Designing a minibinder for an MD-2-related protein from Pelobates

The target is an MD-2-related lipid-recognition domain-containing protein from Pelobates, and the sequence here may be one domain of it. The site is a stretch of beta strands and neighbouring loops, with aliphatic side chains, aromatic rings and several lysines. Every structure and binding outcome below comes from computational prediction rather than measurement.

The target sequence: MKTVIVFVFGVNLLCPGENKEWPTHTLCKTKDLESYYKSCDPFQDFGLSILPCDKYLDNAFAMKIGIILRRDANKMRTVLKLSYDGKYLIAVKKLICDDADKRYSFCGRKKGEYLQIDQTVTFHLLIIPKGNYFLELELFNEDDFKLACANITIISS

The starting binder, 64 residues in three helices: SKTKEELKEEIKSDKEELLKVAEEKGIELLDDMEKIKEKMLKSDDIKEQAHIMKIILSLVKSIN

The two are predicted to dock like this:
Amino acid sequence: MKTVIVFVFGVNLLCPGENKEWPTHTLCKTKDLESYYKSCDPFQDFGLSILPCDKYLDNAFAMKIGIILRRDANKMRTVLKLSYDGKYLIAVKKLICDDADKRYSFCGRKKGEYLQIDQTVTFHLLIIPKGNYFLELELFNEDDFKLACANITIISS
Amino acid sequence: SKTKEELKEEIKSDKEELLKVAEEKGIELLDDMEKIKEKMLKSDDIKEQAHIMKIILSLVKSIN
């Protein structure tokens, strides 16, 4: 009984306000560009990389995300929210997997599978403009279950 | 250097392009354009508004 009580109180005292907070990971750290991500999924941390690490946008970037599915994902949609210098700008939604659009090998995966998403991203700017960017990337299945959540901070100086 | 009227026209053109690209790519904008404009107008700097519009457009164009 005392061991159980100490364990419960220890958890509560270490995390007042009720949650586990995942560590902040470094994506990029150069003289002119810093970027970081943190999982906002209460149940898992995950891997994210974006390369090359460069504020000049004349190159395609390789983005890799790795997560474990906690639900079947027969359909998937992403929601992306952007803030710039502390101002919320826009949120967008896109279906990336459904019955009519299973172009990606990661579509139709089952609960318990490791899901790896590899994507090439090309921007239509020459350089990441100076400022602080905050992106929240969420991924949902057909039942609106949140499969993944990432908070991304980008500091261009 | 661009005039205030040139920047207003550029913002209008970029908004039209944003809606076109979003439709073509099957991207749903979860805020209507009036809400986006309202948030941008907390700054009276037309150069900043044009800059923010370019950032939004670049984001939407980069989604596959």

At the outset, the loop after the binder's first helix makes backbone hydrogen bonds to target Ala91 and Lys93, while the third helix lies across the strands. Each step applies two mutations to the parent sequence, meaning the best binder so far.

Do Ile27→Trp and Ile55→Leu weaken or strengthen binding? They are predicted to weaken it greatly, so the parent stays. In the binder's loop, Ile27 rests against target Val92 and Lys94, and tryptophan also reaches Thr78 and Lys93. On the third helix, Leu55 still meets target Tyr84 and Tyr133. The binder's terminal Asn64 loses its hydrogen bond to the backbone of target Thr120, perhaps because the bulky ring disturbs the fit.

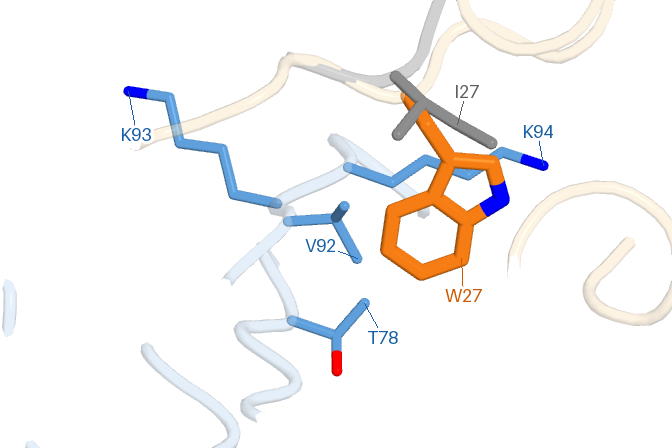
Ile27→Trp beside target Thr78, Val92, Lys93 and Lys94, with the old side chain gray, the new one orange and target residues blue. The close-ups each come from a single predicted structure, whose polar contacts are dashed; the text goes by what most predictions agree on, which may be fewer bonds.

Are His51→Leu and Ile56→Met bad news for binding? No, they are good news: predicted binding improves, and both enter the parent sequence. On the third helix, Leu51 gives up histidine's hydrogen bond to target Tyr84 but stays against Pro129. Met56 covers target Leu89 and Ile90, as isoleucine did. A nonpolar leucine may suit the proline ring, and flexible methionine may settle more comfortably, but the credit cannot be divided.

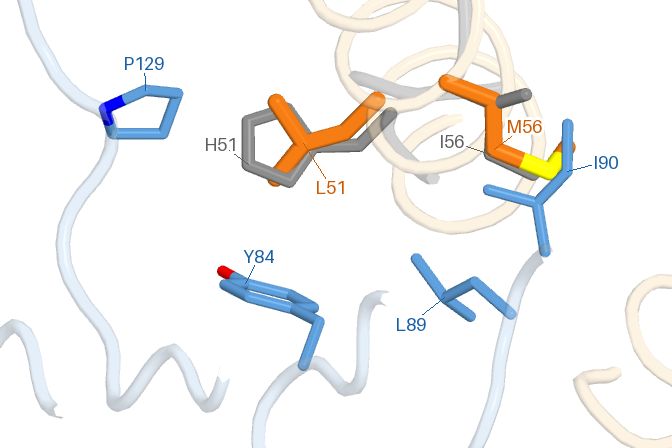
His51→Leu and Ile56→Met with target Tyr84, Leu89, Ile90 and Pro129.

True or false: Ile55→Asn and Val60→Ile cost the binder some binding? True, the predicted loss is large, and both are dropped. Ile55 nestles among target Tyr84, Pro129 and Tyr133, whereas asparagine offers only a hydrogen bond to Tyr133. Further along the helix, Ile60 makes firmer contact with target Val92. The lost hydrophobic packing probably outweighs both additions.

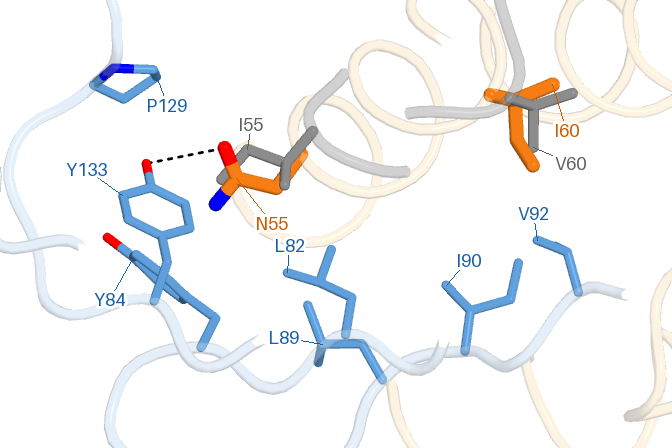
Ile55→Asn and Val60→Ile among target residues including Tyr84, Val92, Pro129 and Tyr133.

What do Lys54→Arg and Leu59→Phe do to affinity? Predicted affinity increases, and both third-helix mutations are kept. Arg54 leans on target Leu125, which lysine only grazed. Phe59 retains leucine's contacts with target Leu80 and Leu82 and adds Ile90 and Leu135. The ring seems to fill this hydrophobic patch more fully, though either mutation could contribute.

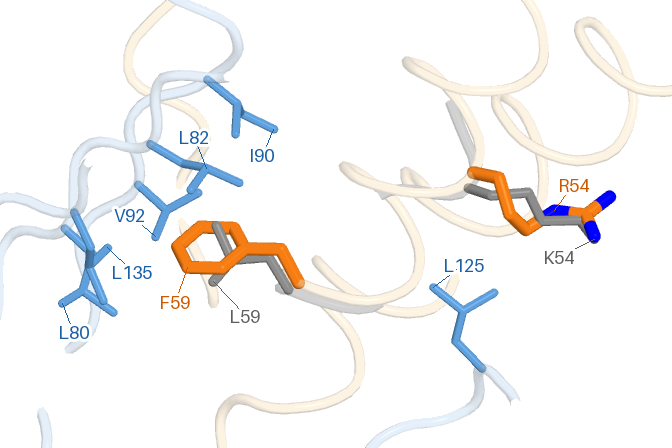
Leu59→Phe and Lys54→Arg with target Leu80, Leu82, Ile90, Val92, Leu125 and Leu135.

Do Leu7→Asn and Met33→Ile weaken or strengthen binding? Neither; predicted binding is steady, and the parent is unchanged. These positions, on the first and second helices, make no lasting target contact before or after.

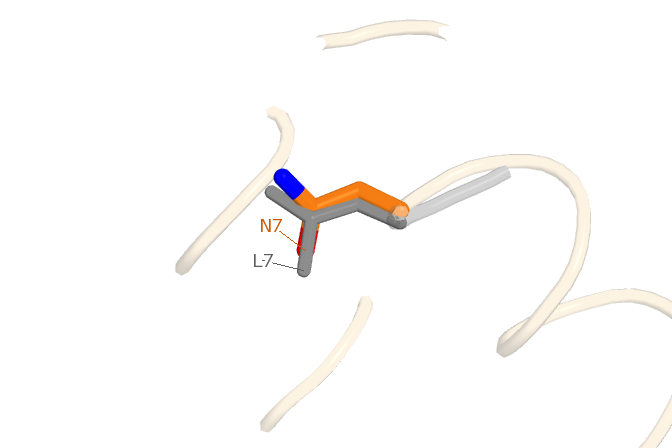
Leu7→Asn, with no target residue close enough to draw.

Are Met56→Trp and Ile63→Gln bad news? Yes, modelled binding falls sharply, and neither is kept. Trp56 meets the same target Leu89 and Ile90, so its bulk finds no new partner. Near the binder's end, Ile63 sits against target Leu80, which glutamine only brushes. Crowding at 56, lost nonpolar contact at 63, or both could be responsible.

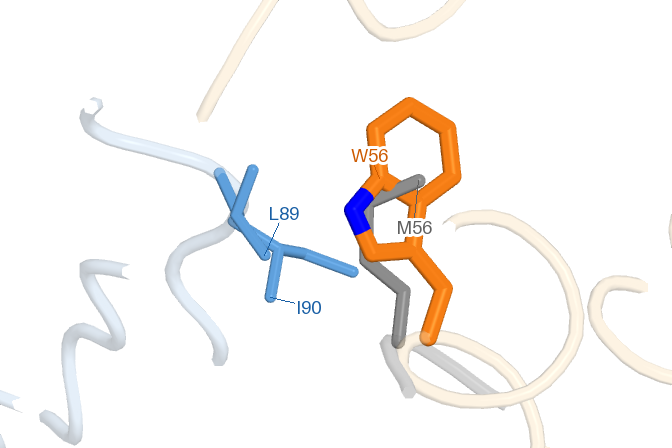
Met56→Trp beside target Leu89 and Ile90.

True or false: Lys20→Arg and Met33→Ile cost some binding? False; predicted binding is retained, without a gain that would replace the parent. Arg20 preserves a positive charge on the first helix, and neither position engages the target consistently in either form.

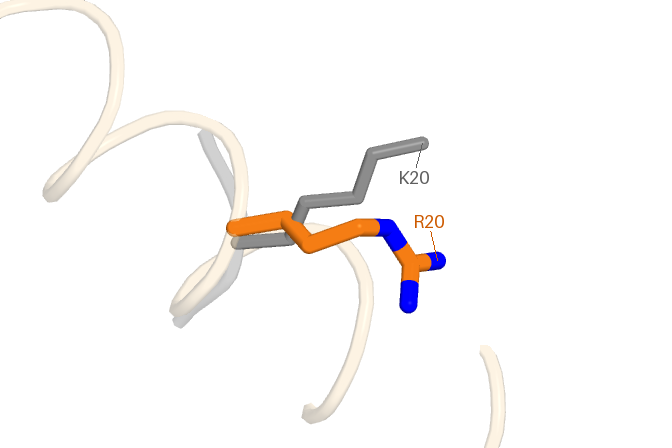
Lys20→Arg, with no target residue near enough to show.

How do Lys25→Glu and Ser62→Tyr affect affinity? Computed affinity decreases, so the parent stands. Position 25, on the first helix, only skims target Lys94 with either charge. On the third helix, Tyr62 keeps serine's contact with target Phe123 and adds Val121. However, binder Arg54 leaves target Leu125, and binder Asn64 loses its bond to target Thr120. Making room for the ring may unsettle these contacts.

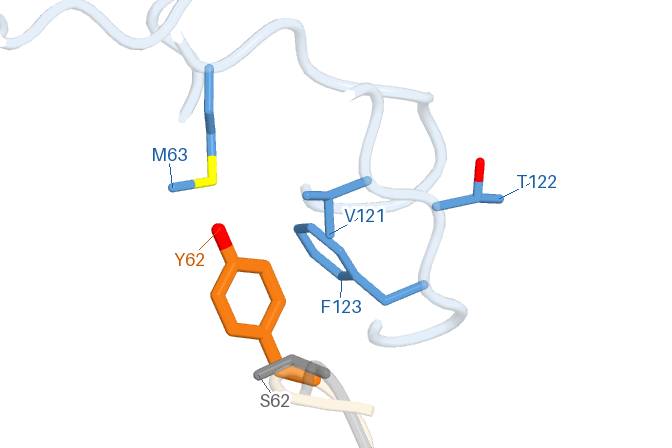
Ser62→Tyr with target Met63, Val121, Thr122 and Phe123.

Do Leu19→Ile and Asp45→Asn weaken or strengthen binding? Neither, according to the prediction, and they are not carried forward. One reshapes a first-helix side chain and the other removes a loop charge, both at positions without stable target contact.

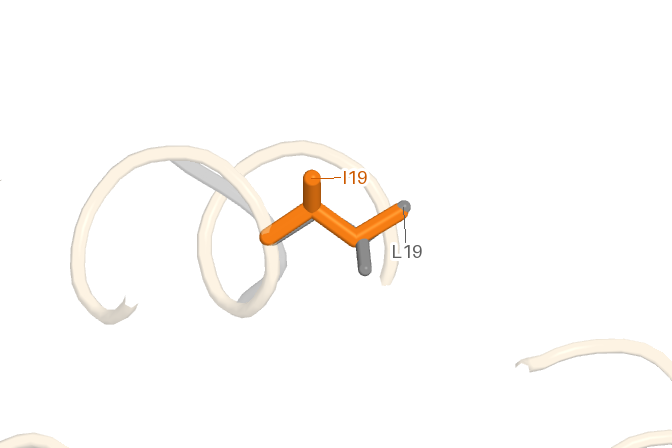
Leu19→Ile, with no target residue within drawing distance.

Are Ile27→Asp and Ser58→Gln bad news for binding? Yes, predicted binding is much weaker, and both are discarded. Asp27 loses isoleucine's hold on target Val92 and Lys94, forming no lasting salt bridge with the lysine. That suggests this spot values nonpolar packing, which a lysine's long carbon stem can support. On the third helix, Gln58 keeps target Leu125 and adds His124, but binder Arg54 slips off that leucine.

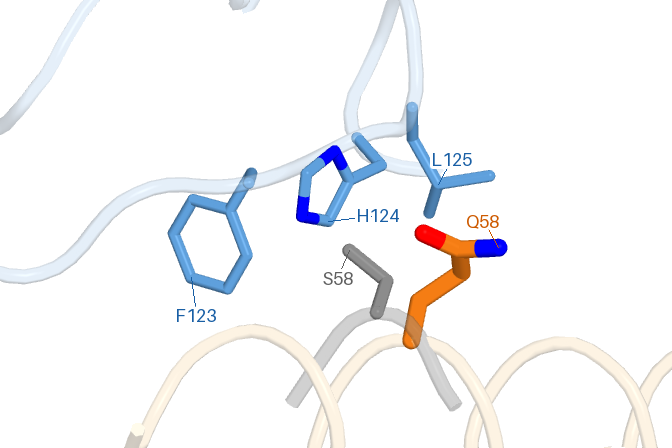
Ser58→Gln beside target Phe123, His124 and Leu125.

True or false: Ile27→Leu and Ser62→Asn cost some binding? True, predicted binding drops, and the parent stays. Leu27 still meets target Val92 and Lys94, and Asn62 still meets target Phe123. Elsewhere, the binder gains contacts with target Ile90, but its Arg54, Lys61 and Ile63 lose target Leu125, His124 and Leu80, respectively. Even modest changes of shape may shift the third helix.

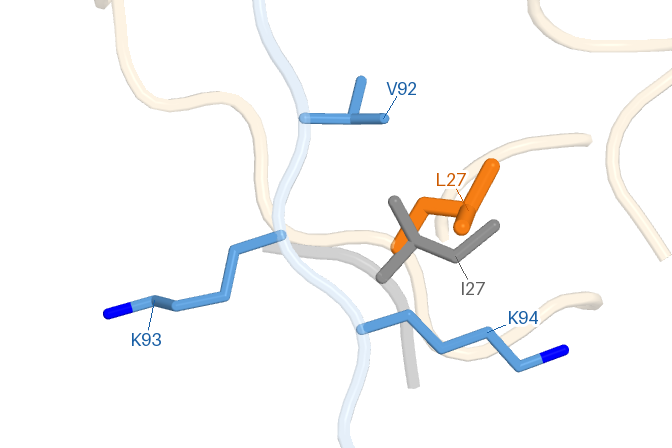
Ile27→Leu with target Val92, Lys93 and Lys94.

What is the effect of Ile27→Thr and Ile63→Asn on affinity? Predicted affinity decreases steeply, so neither is adopted. Threonine branches like isoleucine but is smaller and more polar, and it keeps target Val92 while losing Lys94. Asn63 lets go of target Leu80, and the salt bridge from binder Glu48 to target Lys87 also disappears. Removing hydrophobic surface in two places is a likely cause.

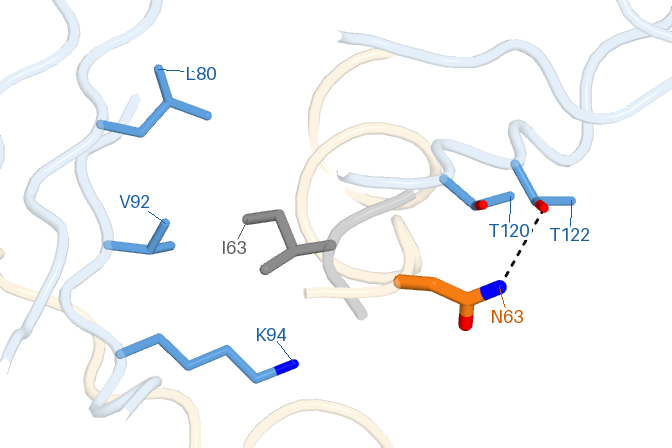
Ile63→Asn with target Leu80, Val92, Lys94, Thr120 and Thr122.

Do Met56→Arg and Ser62→Asn weaken or strengthen binding? They weaken predicted binding severely and are set aside. The variant cannot be placed reliably on the target, so its contacts are unknown. In the parent, Met56 lies against target Leu89 and Ile90, and Ser62 against target Phe123. Burying arginine's charge against two aliphatic side chains would plausibly be costly, though Asn62 may share the blame.

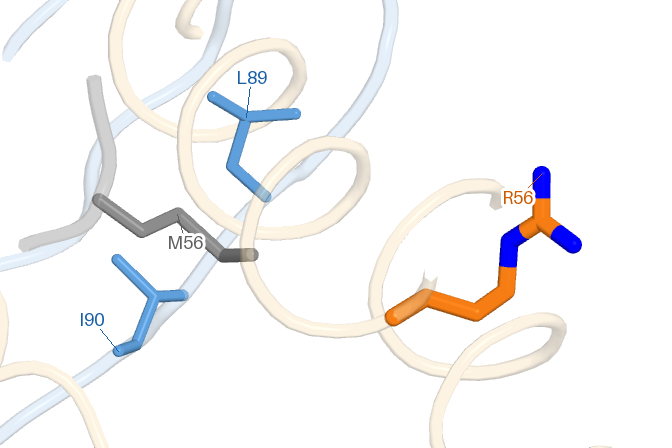
Met56→Arg, laid onto the earlier design's pose, beside target Leu89 and Ile90.

Are Leu51→Phe and Ile55→Glu bad news? Yes, computed binding weakens, and the parent remains. Phe51 touches target Tyr84 and Pro129, much as leucine does. Glu55 keeps target Pro129 and hydrogen-bonds to Tyr133, but loses isoleucine's packing against both tyrosines. As with asparagine, a hydrogen bond seems a poor substitute here.

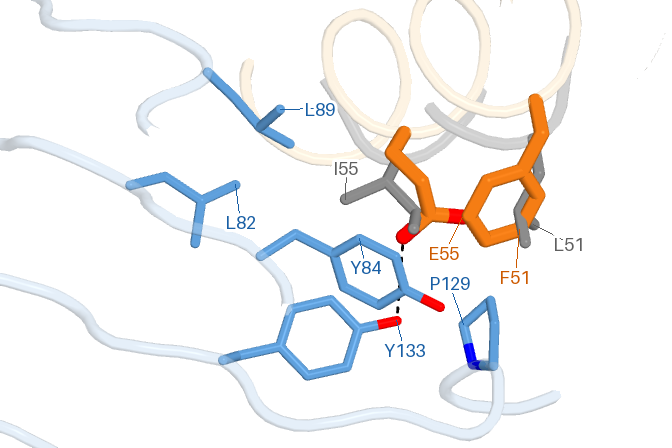
Ile55→Glu and Leu51→Phe with target Leu82, Tyr84, Leu89, Pro129 and Tyr133.

True or false: Leu30→Phe and Ile63→His cost some binding? True, a loss is predicted, and both are dropped. In the loop, Phe30 preserves leucine's contacts, including the backbone bond to target Ala91, and adds target Val79. His63 keeps target Leu80, reaches Lys94 and hydrogen-bonds to Thr78. Apart from a lost salt bridge between binder Glu48 and target Lys87, the contacts do little to explain the decline.

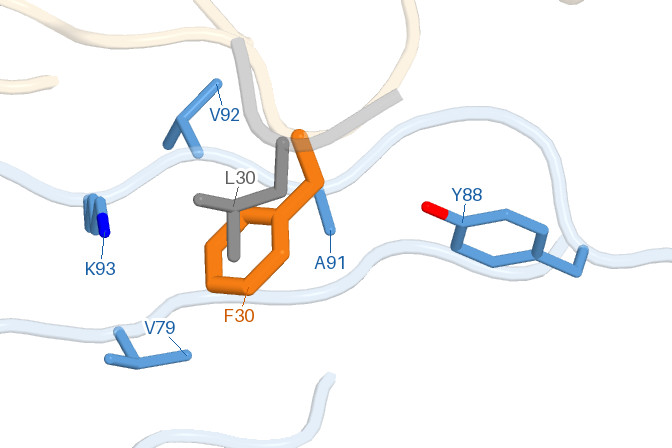
Leu30→Phe with target Val79, Tyr88, Ala91, Val92 and Lys93.

How do Lys25→Arg and Glu28→Asn affect affinity? There is no discernible predicted effect, so the parent is retained. Arg25 gains a backbone hydrogen bond to target Lys94, while binder Asn64 loses its bond to target Thr120. In the loop, Asn28 gives up the salt bridge to target Lys93 but keeps the backbone pairing and packing, suggesting that the charge is dispensable.

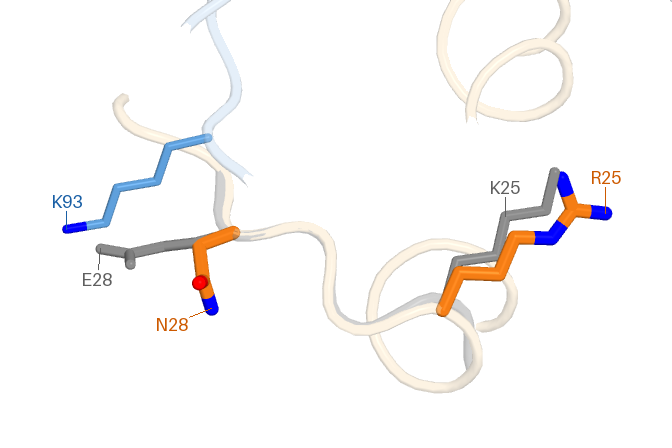
Glu28→Asn and Lys25→Arg with target Lys93.

Do Lys15→Tyr and Met33→Ile weaken or strengthen binding? They strengthen predicted binding, and both join the parent sequence. Tyr15, on the first helix, has no lasting target contact, just like the lysine, and Ile33 only grazes target Ile90. Binder Asp31 regains a hydrogen bond to the backbone of target Ala91, while binder Lys39 leaves target Tyr88. These contacts do not clearly explain the gain. Since Met33→Ile appeared in two neutral steps, Tyr15 or the combination may help by adjusting the binder's own fold.

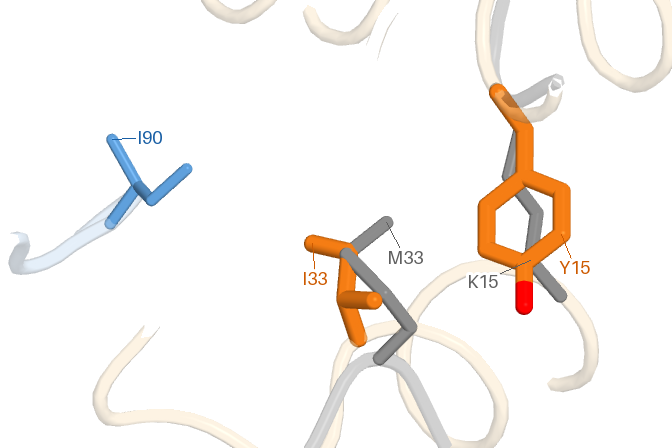
Met33→Ile and Lys15→Tyr with target Ile90.

The best design overall carries Lys15→Tyr, Met33→Ile, His51→Leu, Lys54→Arg, Ile56→Met and Leu59→Phe. It is predicted to bind far better than the start, with a confidently modelled interface.

Its sequence: SKTKEELKEEIKSDYEELLKVAEEKGIELLDDIEKIKEKMLKSDDIKEQALIMRIMLSFVKSIN

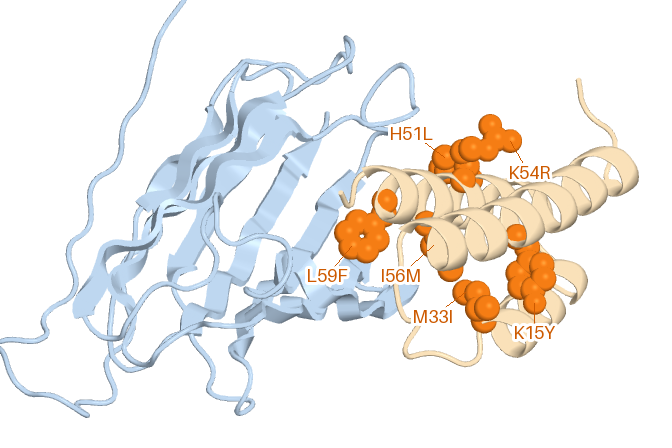
The whole final complex, with the target pale blue, the binder pale orange and side chains that differ from the start as orange spheres.

The predictions favor a binder that holds this target in two ways. One is a loop whose residues 28 and 30 pair their backbones with target Lys93 and Ala91, with Asp31 bonding to target Tyr88 and Ile27 covering target Val92 and Lys94. Every step replacing Ile27 fares worse, even with leucine.

The other is a largely hydrophobic helix face: Leu51 at target Pro129, Ile55 at target Tyr84 and Tyr133, Met56 at target Leu89 and Ile90, and aromatic Phe59 among target Leu80, Leu82, Ile90 and Leu135. Around it, the predictions favor a long Arg54 reaching target Leu125, a small Ser62 beside target Phe123, and an aliphatic Ile63 on target Leu80.

Because the mutations come in pairs, each preference is an inference. Still, the predictions argue against polar or charged replacements at binder positions 27, 55, 56 and 63, tryptophan at 27 or 56, and larger residues at 62. They favor well-fitted nonpolar packing over hydrogen bonds or extra contacts gained at its expense.